The target was the bacterial acyl-CoA thioester hydrolase YbgC.

Target sequence: MEQQLDVKVYYEDTDCMGVVYHANYLRFLERARTELLNSLGPSIREWTDRGVIFPIYSVQITFKAPARLGDTLRVYTRAKKTSPFRVTFDQRIERPEDGKLLIEAKVEAVCTDLQGRLREYPDIGLQHGS

Starting minibinder sequence: QALSFYEVLEKALKQEDLYPGGPDDDRKVKLSVVINAETGEIIYAPKEPPDDDDDDNTITVIIHAVNKEFDEELEKEEQ

Structure prediction before any mutation:
Amino acid sequence: MEQQLDVKVYYEDTDCMGVVYHANYLRFLERARTELLNSLGPSIREWTDRGVIFPIYSVQITFKAPARLGDTLRVYTRAKKTSPFRVTFDQRIERPEDGKLLIEAKVEAVCTDLQGRLREYPDIGLQHGS
Amino acid sequence: QALSFYEVLEKALKQEDLYPGGPDDDRKVKLSVVINAETGEIIYAPKEPPDDDDDDNTITVIIHAVNKEFDEELEKEEQ
């Protein structure tokens, strides 16, 4: 149920002192959510072709410790349908080298059509494998 | 045009003079931000006291995208 994605920190991710920009963690988290969704069945692209979009409704992010240039980060992601209209992603970022917890996040995504109108989630496969 | 959550987070931290190099000593900050999803306007809520009992210096940011149509339907779920 919990998925992992490893991300390497490059120059483009950091300020001149080699510290990862706060907002850039959102990009790492987004990649991990995309990988999780793609792993469940239809890819994000296939959902889009079907007229189904999963925009973010809310993000709560807690910055506990910084990542730096050259770090490998591990993004953990769990997803749970919390209502007919919402999927909640619980995510964290750790540095495997020292086991340090860097980021905690909770992200709610809604489901819309291509015109941005809210709709109920289809079965996206969160219970696949049974 | 609506701003991305990335841009909103950057603006919110800058508006509060929170340095992007990570948590400073002694500081715990909890910040709530609301975006008008149609206009991209950012509405800063007053700072909240941290609820966290941890020793860590932390910054928490909560961002919600306001859309009247979503909010009406999503409020029904919480009833």
């Amino acid at each position: 149920m919990e998925q992992q994605l490893d991300v390497k920190v490059y120059y483009e991710d950091t300020d001149c002192m080699g510290v990862v920009y706060h907002a850039n963690y959102l990009r790492f988290l987004e990649r991990a959510r995309t990988e999780l969704l793609n792993s469940l069945g239809p890819s994000i692209r296939e959902w889009t072709d079907r007229g189904v979009i999963f925009p973010i409704y809310s993000v709560q992010i807690t910055f506990k410790a910084p990542a730096r240039l050259g770090d490998t980060l591990r993004v953990y992601t769990r997803a749970k349908k919390t209502s007919p209209f919402r999927v909640t992603f619980d995510q964290r970022i750790e540095r495997p080298e020292d086991g340090k917890l860097l980021i905690e996040a909770k992200v709610e995504a809604v489901c819309t059509d291509l015109q941005g109108r809210l709709r109920e989630y289809p079965d996206i496969g969160l219970q696949h494998g049974s | 045009q609506a701003l991305s959550f990335y841009e909103v987070l950057e603006k919110a931290l800058k508006q509060e003079d929170l340095y992007p190099g990570g948590p400073d000593d002694d500081r715990k900050v909890k910040l709530s931000v609301v975006i008008n999803a149609e206009t991209g306007e950012i509405i800063y809520a007053p700072k909240e006291p941290p609820d966290d009992d941890d020793d860590d210096n932390t910054i928490t940011v909560i961002i919600h995208a306001v859309n009247k149509e979503f909010d009406e339907e999503l409020e029904k779920e919480e009833q």

All structures were predicted, and effects on binding were judged by a model's score for the interface rather than by experiment.

## Variant 1

L9F, G22Q, T58I and E73Y made the binder far inferior to the starting design by the score. Binder L9 had rested against target A23, L26 and F63, and binder E73 against target F85 and L118. Aromatic rings may have crowded either site, but the variant could not be placed reliably, leaving its contacts unknown.

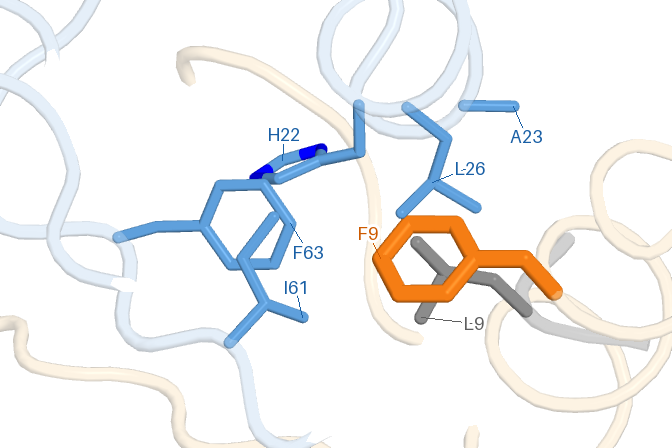
L9F near target H22, A23, L26, I61 and F63, with the old side chain gray, the new one orange and target residues blue. Only one of the repeated predictions is pictured each time, with dashes for its possible hydrogen bonds; the text counts only contacts that most of the models share.

## Variant 2

F5M, Y6E, G22Q and V61M were predicted to be very damaging. In the binder's first helix, F5 had covered target I56, S58 and V59, while Y6 had met target A23, N24 and R27. No dependable complex emerged, possibly because removing both rings left that helix too little surface to bury.

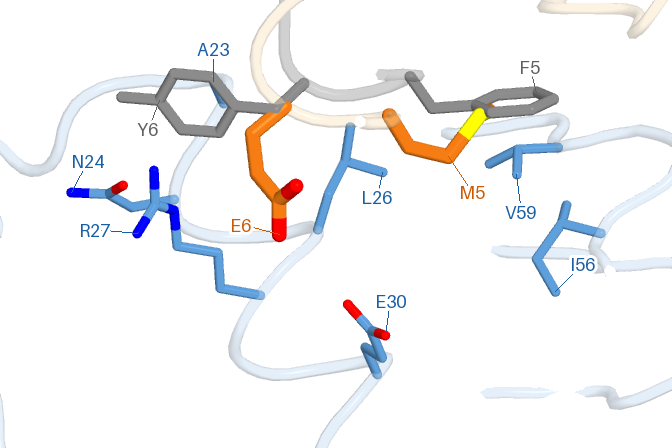
Y6E and F5M with target A23, N24, L26, R27, E30, I56 and V59.

## Variant 3

With D56M, I63P, A65E and E78G, the binder was far inferior by the score, and its placement was uncertain. I63 and A65, in its third strand, had formed backbone hydrogen bonds with target V59 and Y57. Proline lacks an amide hydrogen and probably disrupted this pairing. Glycine also could not replace binder E78's salt bridge to target R86.

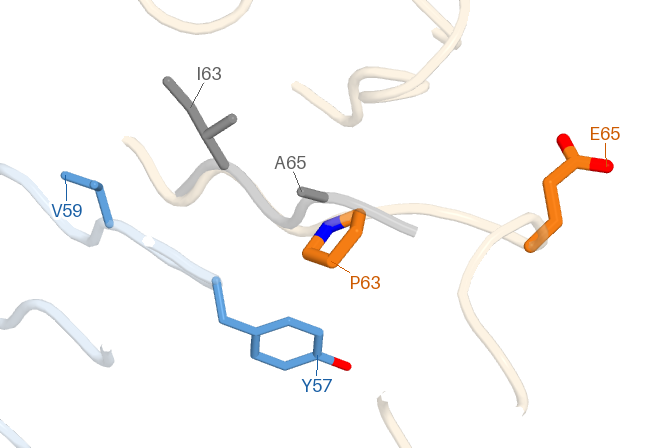
I63P and A65E with target Y57 and V59, the variant superimposed on the earlier design's pose.

## Variant 4

A2M, E10D, D24E and P46S were predicted to be advantageous, and all were carried forward in the new running best. Shortening binder E10 to aspartate reduced its packing against target A23 to a graze. The other positions had no persistent target contact before or after, so the contacts did not explain the gain.

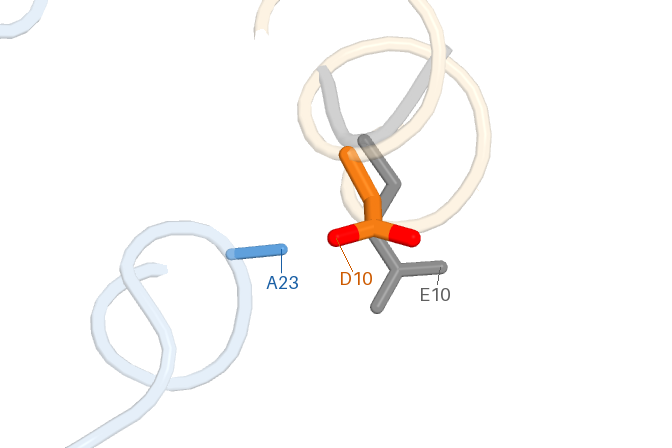
E10D beside target A23.

## Variant 5

F70I, E73V and E78D, all in the binder's second helix, gave a variant superior by the score, which became the running best. Binder F70 had contacted target V110, T112 and L118, whereas I70 met target Y57 and L118. Binder V73 stayed against target F85 and L118, nonpolar partners that plausibly suited valine better than glutamate. Binder D78 kept the salt bridge to target R86, with which binder L74 gained a backbone hydrogen bond. No single substitution could be credited.

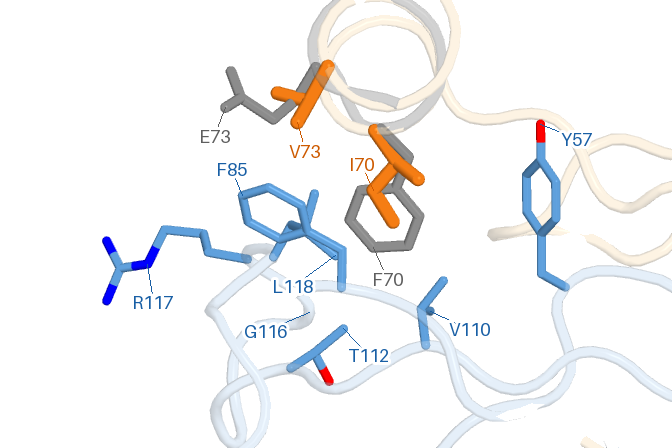
F70I and E73V among target Y57, F85, V110, T112, G116, R117 and L118.

## Variant 6

Combining L3H, F5L, L9W and I62L was predicted to be severely damaging. Binder W9 made none of leucine's contacts with target A23, L26 and F63, and binder L5 kept target I56 but lost V59. Binder L13 also left target H22. Tryptophan may have been too large for the site, displacing the first helix.

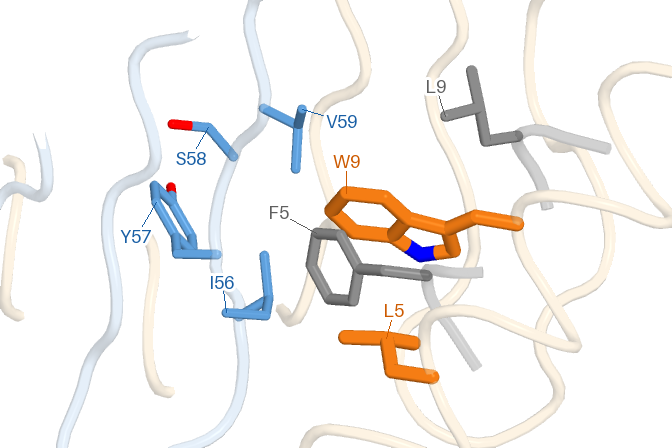
L9W and F5L with target I56, Y57, S58 and V59, the old binder superimposed on the new pose.

## Variant 7

The variant carrying V8A, G21A, D54N and D71S was superior by the score and took over as the running best. Binder A21 brushed target H22 as well as V19, while binder S71 gave up aspartate's hydrogen bond to target Y57. Elsewhere, binder T58 and H64 gained packing against target T62 and Y57, respectively, though binder E77 lost its packing with target F85. A better-seated strand was a possible, indirect explanation.

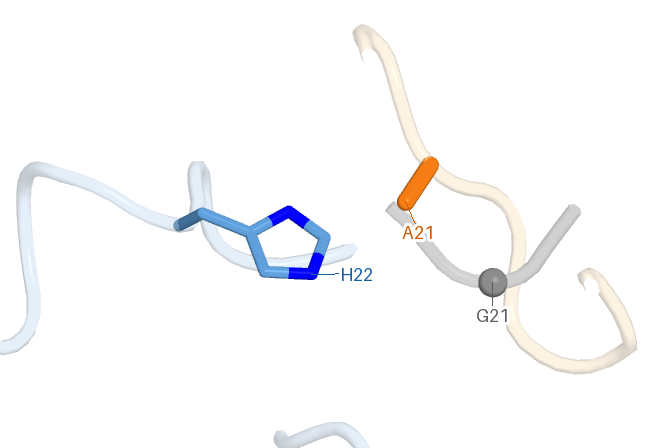
G21A beside target H22, the old binder superimposed on the new pose.

## Variant 8

L18V, A21Q, A65L and N67T left the design far inferior to the running best by the score. Binder A65 had paired with the backbone of target Y57, and binder L18 and A21 had lightly contacted target H22. Larger side chains in place of the alanines may have fitted poorly, but the modelled complex was too uncertain to tell.

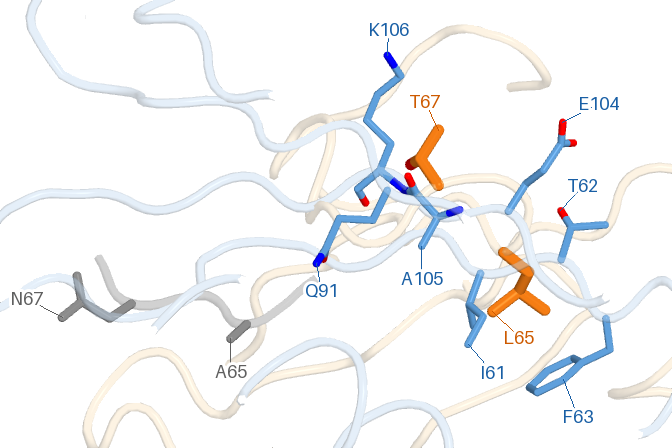
A65L and N67T, the variant superimposed on the earlier design's pose, with target I61, T62, F63, Q91, E104, A105 and K106.

## Variant 9

L18F, D56E, I59L and I62M were together predicted to be highly damaging. Yet binder L59 retained both backbone pairing and packing with target F63, and binder M62 still lay against target Q60. Only a faint contact between binder position 18 and target H22 disappeared, which hardly explained so large a drop.

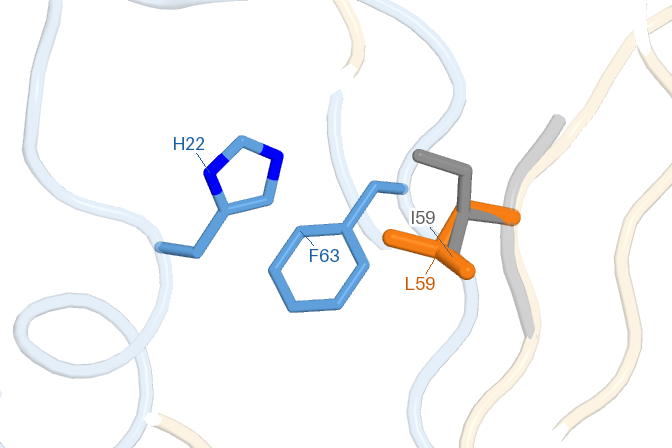
I59L with target H22 and F63.

## Variant 10

After L18H, I59V and I63S, the binder was far inferior by the score and had no trustworthy placement. Its I59 and I63 had paired with the backbone of target F63 and V59. Valine offered less bulk against target F63, and serine favors a strand less than isoleucine does, so the paired edge may have loosened.

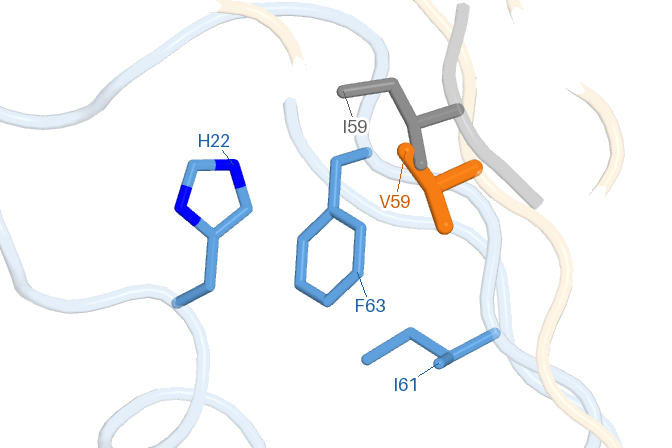
I59V with target H22, I61 and F63.

## Variant 11

Q1F, Y6L, H64V and A65L were predicted to be strongly damaging. Binder Q1 had leaned on target I56 and hydrogen-bonded to its backbone, and phenylalanine did neither. Binder V64 kept target Y57 but lost S58, while binder L65 preserved the backbone pairing. Binder L6 reached target L26 and R27 in addition to A23, but this wider contact apparently could not offset the other changes.

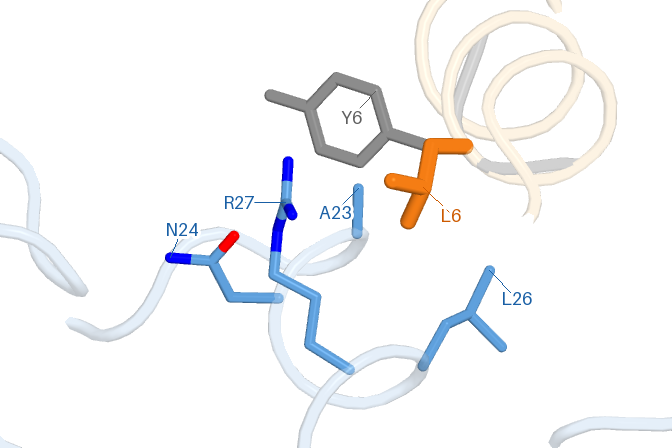
Y6L with target A23, N24, L26 and R27.

## Variant 12

The set F5W, I59L, E69L and D78S proved far inferior by the score. Binder W5 added a contact with target Y57, and binder L69 settled against target T112 and L118. However, binder S78 lost the salt bridge to target R86, and binder M2, L9 and I70 parted from target E30, F63 and L118, respectively. The added nonpolar bulk may have come at the expense of the existing fit.

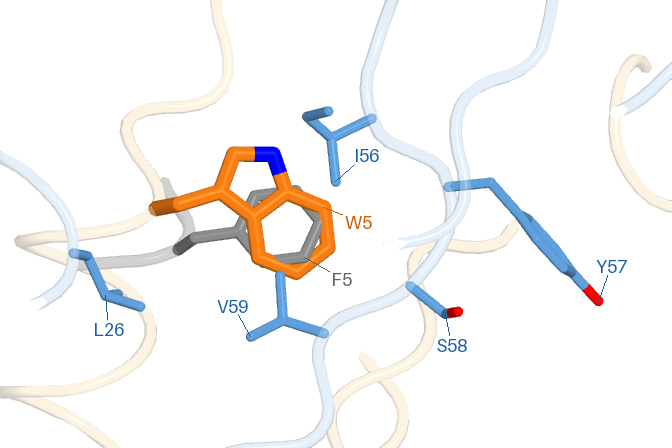
F5W with target L26, I56, Y57, S58 and V59.

## Variant 13

Introducing T58D, T60N, H64Q and I70L was predicted to be very damaging, and no reliable arrangement was found. Binder T58 had contacted target T62 and K64, and binder T60 had hydrogen-bonded to target T62. Replacing these β-branched residues may have destabilized the strand. Leucine may also have fitted differently where binder I70 had met target V110 and L118.

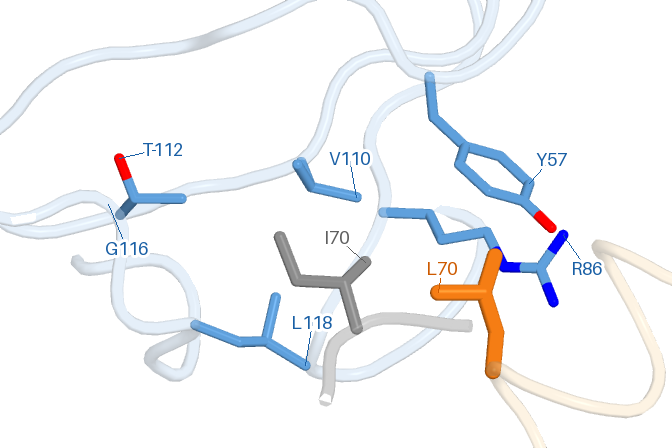
I70L with target Y57, R86, V110, T112, G116 and L118, the variant superimposed on the earlier design's pose.

## Variant 14

Q1E, Y19F and L74F produced a design far inferior by the score. Binder L74 had nestled among target Y57, R86 and V110, where a rigid ring may not have fitted. Binder Q1 and Y19 had contacted target I56 and Y21, respectively, and with the new complex uncertain, any of the substitutions could have contributed.

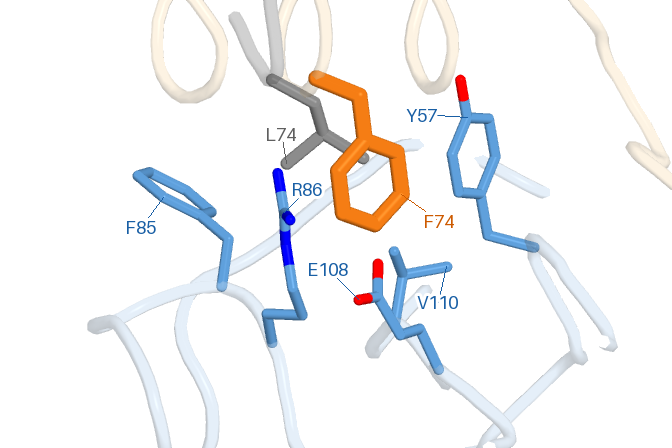
L74F with target Y57, F85, R86, E108 and V110.

## Variant 15

L9P, I59L, A65L and V73L were predicted to be severely damaging. All altered interface positions, and the variant had no convincing bound structure. Proline was a natural suspect, since it could both distort the binder's first helix and remove the leucine that had lain against target A23, L26 and F63.

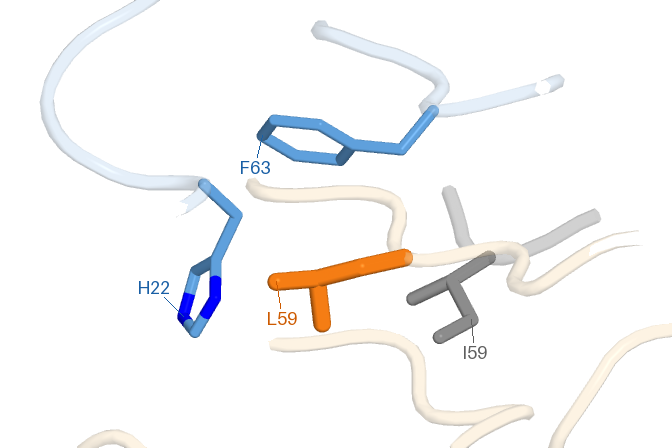
I59L beside target H22 and F63.

## Variant 16

With L18N, P23K and A65D, the design was far inferior by the score. Binder K23 lost proline's contacts with target P66 and R68, binder N18 no longer grazed target H22, and binder Y6 left target A23. Binder D65 kept its backbone bond to target Y57 and added packing there, but shielding a carboxylate from water may have been costly.

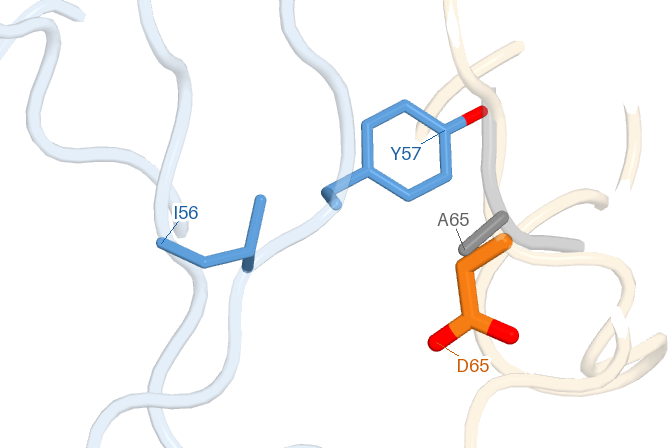
A65D with target I56 and Y57.

## Variant 17

The combination of D56Y, H64L, S71E and L74I was predicted to be highly damaging. Binder L64 retained histidine's contacts with target Y57 and S58. Binder I74 still met target Y57 and R86, but lost both target V110 and the backbone hydrogen bond to R86. As in variant 14, this suggested that leucine's particular shape mattered.

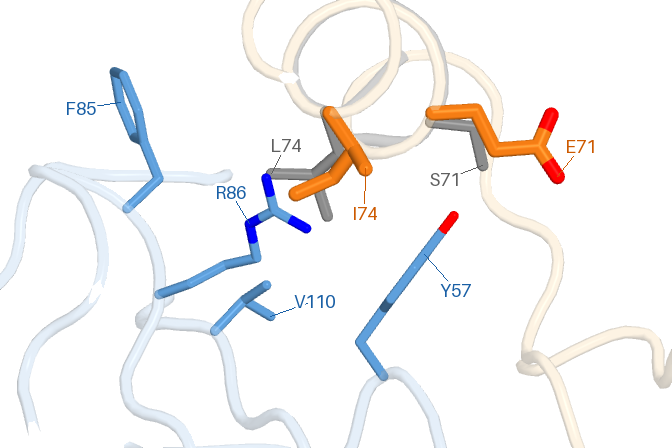
L74I and S71E with target Y57, F85, R86 and V110.

## Variant 18

P23V, N36D and H64K were predicted to be tolerated, scoring about level with the running best, and were not carried forward. Binder V23 lost target P66 and R68, binder K64 only skimmed target Y57 and S58, and binder Y6 left target A23. These contacts therefore seemed dispensable. By inference, the drop in variant 16 owed more to A65D, L18N or the new lysine than to losing the proline's packing.

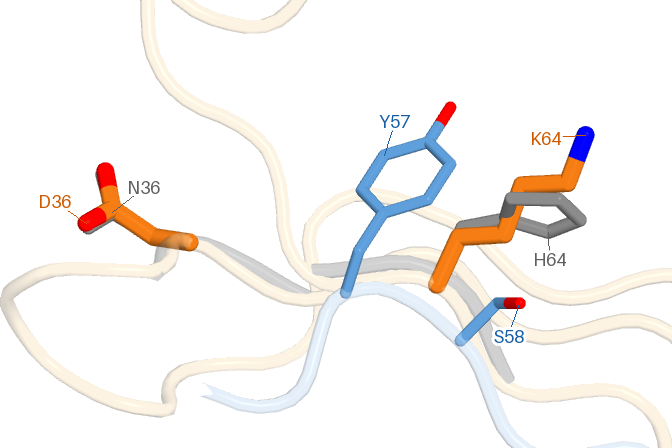
H64K and N36D with target Y57 and S58.

## Final design

Variant 7 was the overall best, far superior to the start by the score and with a confidently predicted interface. It carried A2M, V8A, E10D, G21A, D24E, P46S, D54N, F70I, D71S, E73V and E78D.

Final sequence: QMLSFYEALDKALKQEDLYPAGPEDDRKVKLSVVINAETGEIIYASKEPPDDDNDDNTITVIIHAVNKEISEVLEKEDQ

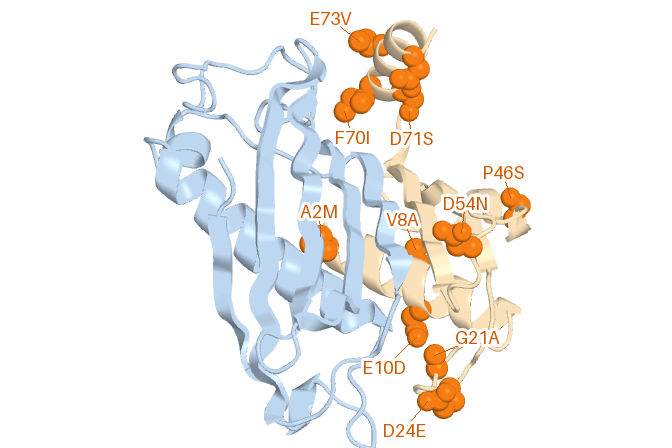
The final complex, with the target pale blue, the binder pale orange and side chains that differ from the start as orange spheres.

## What the predictions favored

The predictions favored a paired strand supported by both helices, although substitutions always came in groups, so preferences at single positions remained inferences. Binder I59, V61, I63 and A65 bonded to the backbone of target F63, I61, V59 and Y57, respectively. This strand fared best with β-branched residues at 58 to 63 and a small alanine at 65.

At the binder's N-terminal end, the favored residues were a polar Q1 bonding to the backbone of target I56, an aromatic F5 over target I56, S58 and V59, and a medium-sized aliphatic L9 against target A23, L26 and F63. Binder M2 also reached target L26, E30 and I56 in the final model.

In the second helix, the predictions preferred aliphatic I70, V73 and L74 on the patch formed by target Y57, F85, V110 and L118, with acidic binder residues at 77 and 78 pairing with target R86.

The changes that accompanied large predicted losses were proline in the paired strand or first helix, larger rings at binder positions 5 and 9, bulk or charge at 65, and loss of the acid at 78. Even conservative exchanges at binder I59 and L74 appeared only in far inferior variants, suggesting that side-chain shape counted for more on this target than hydrophobicity alone.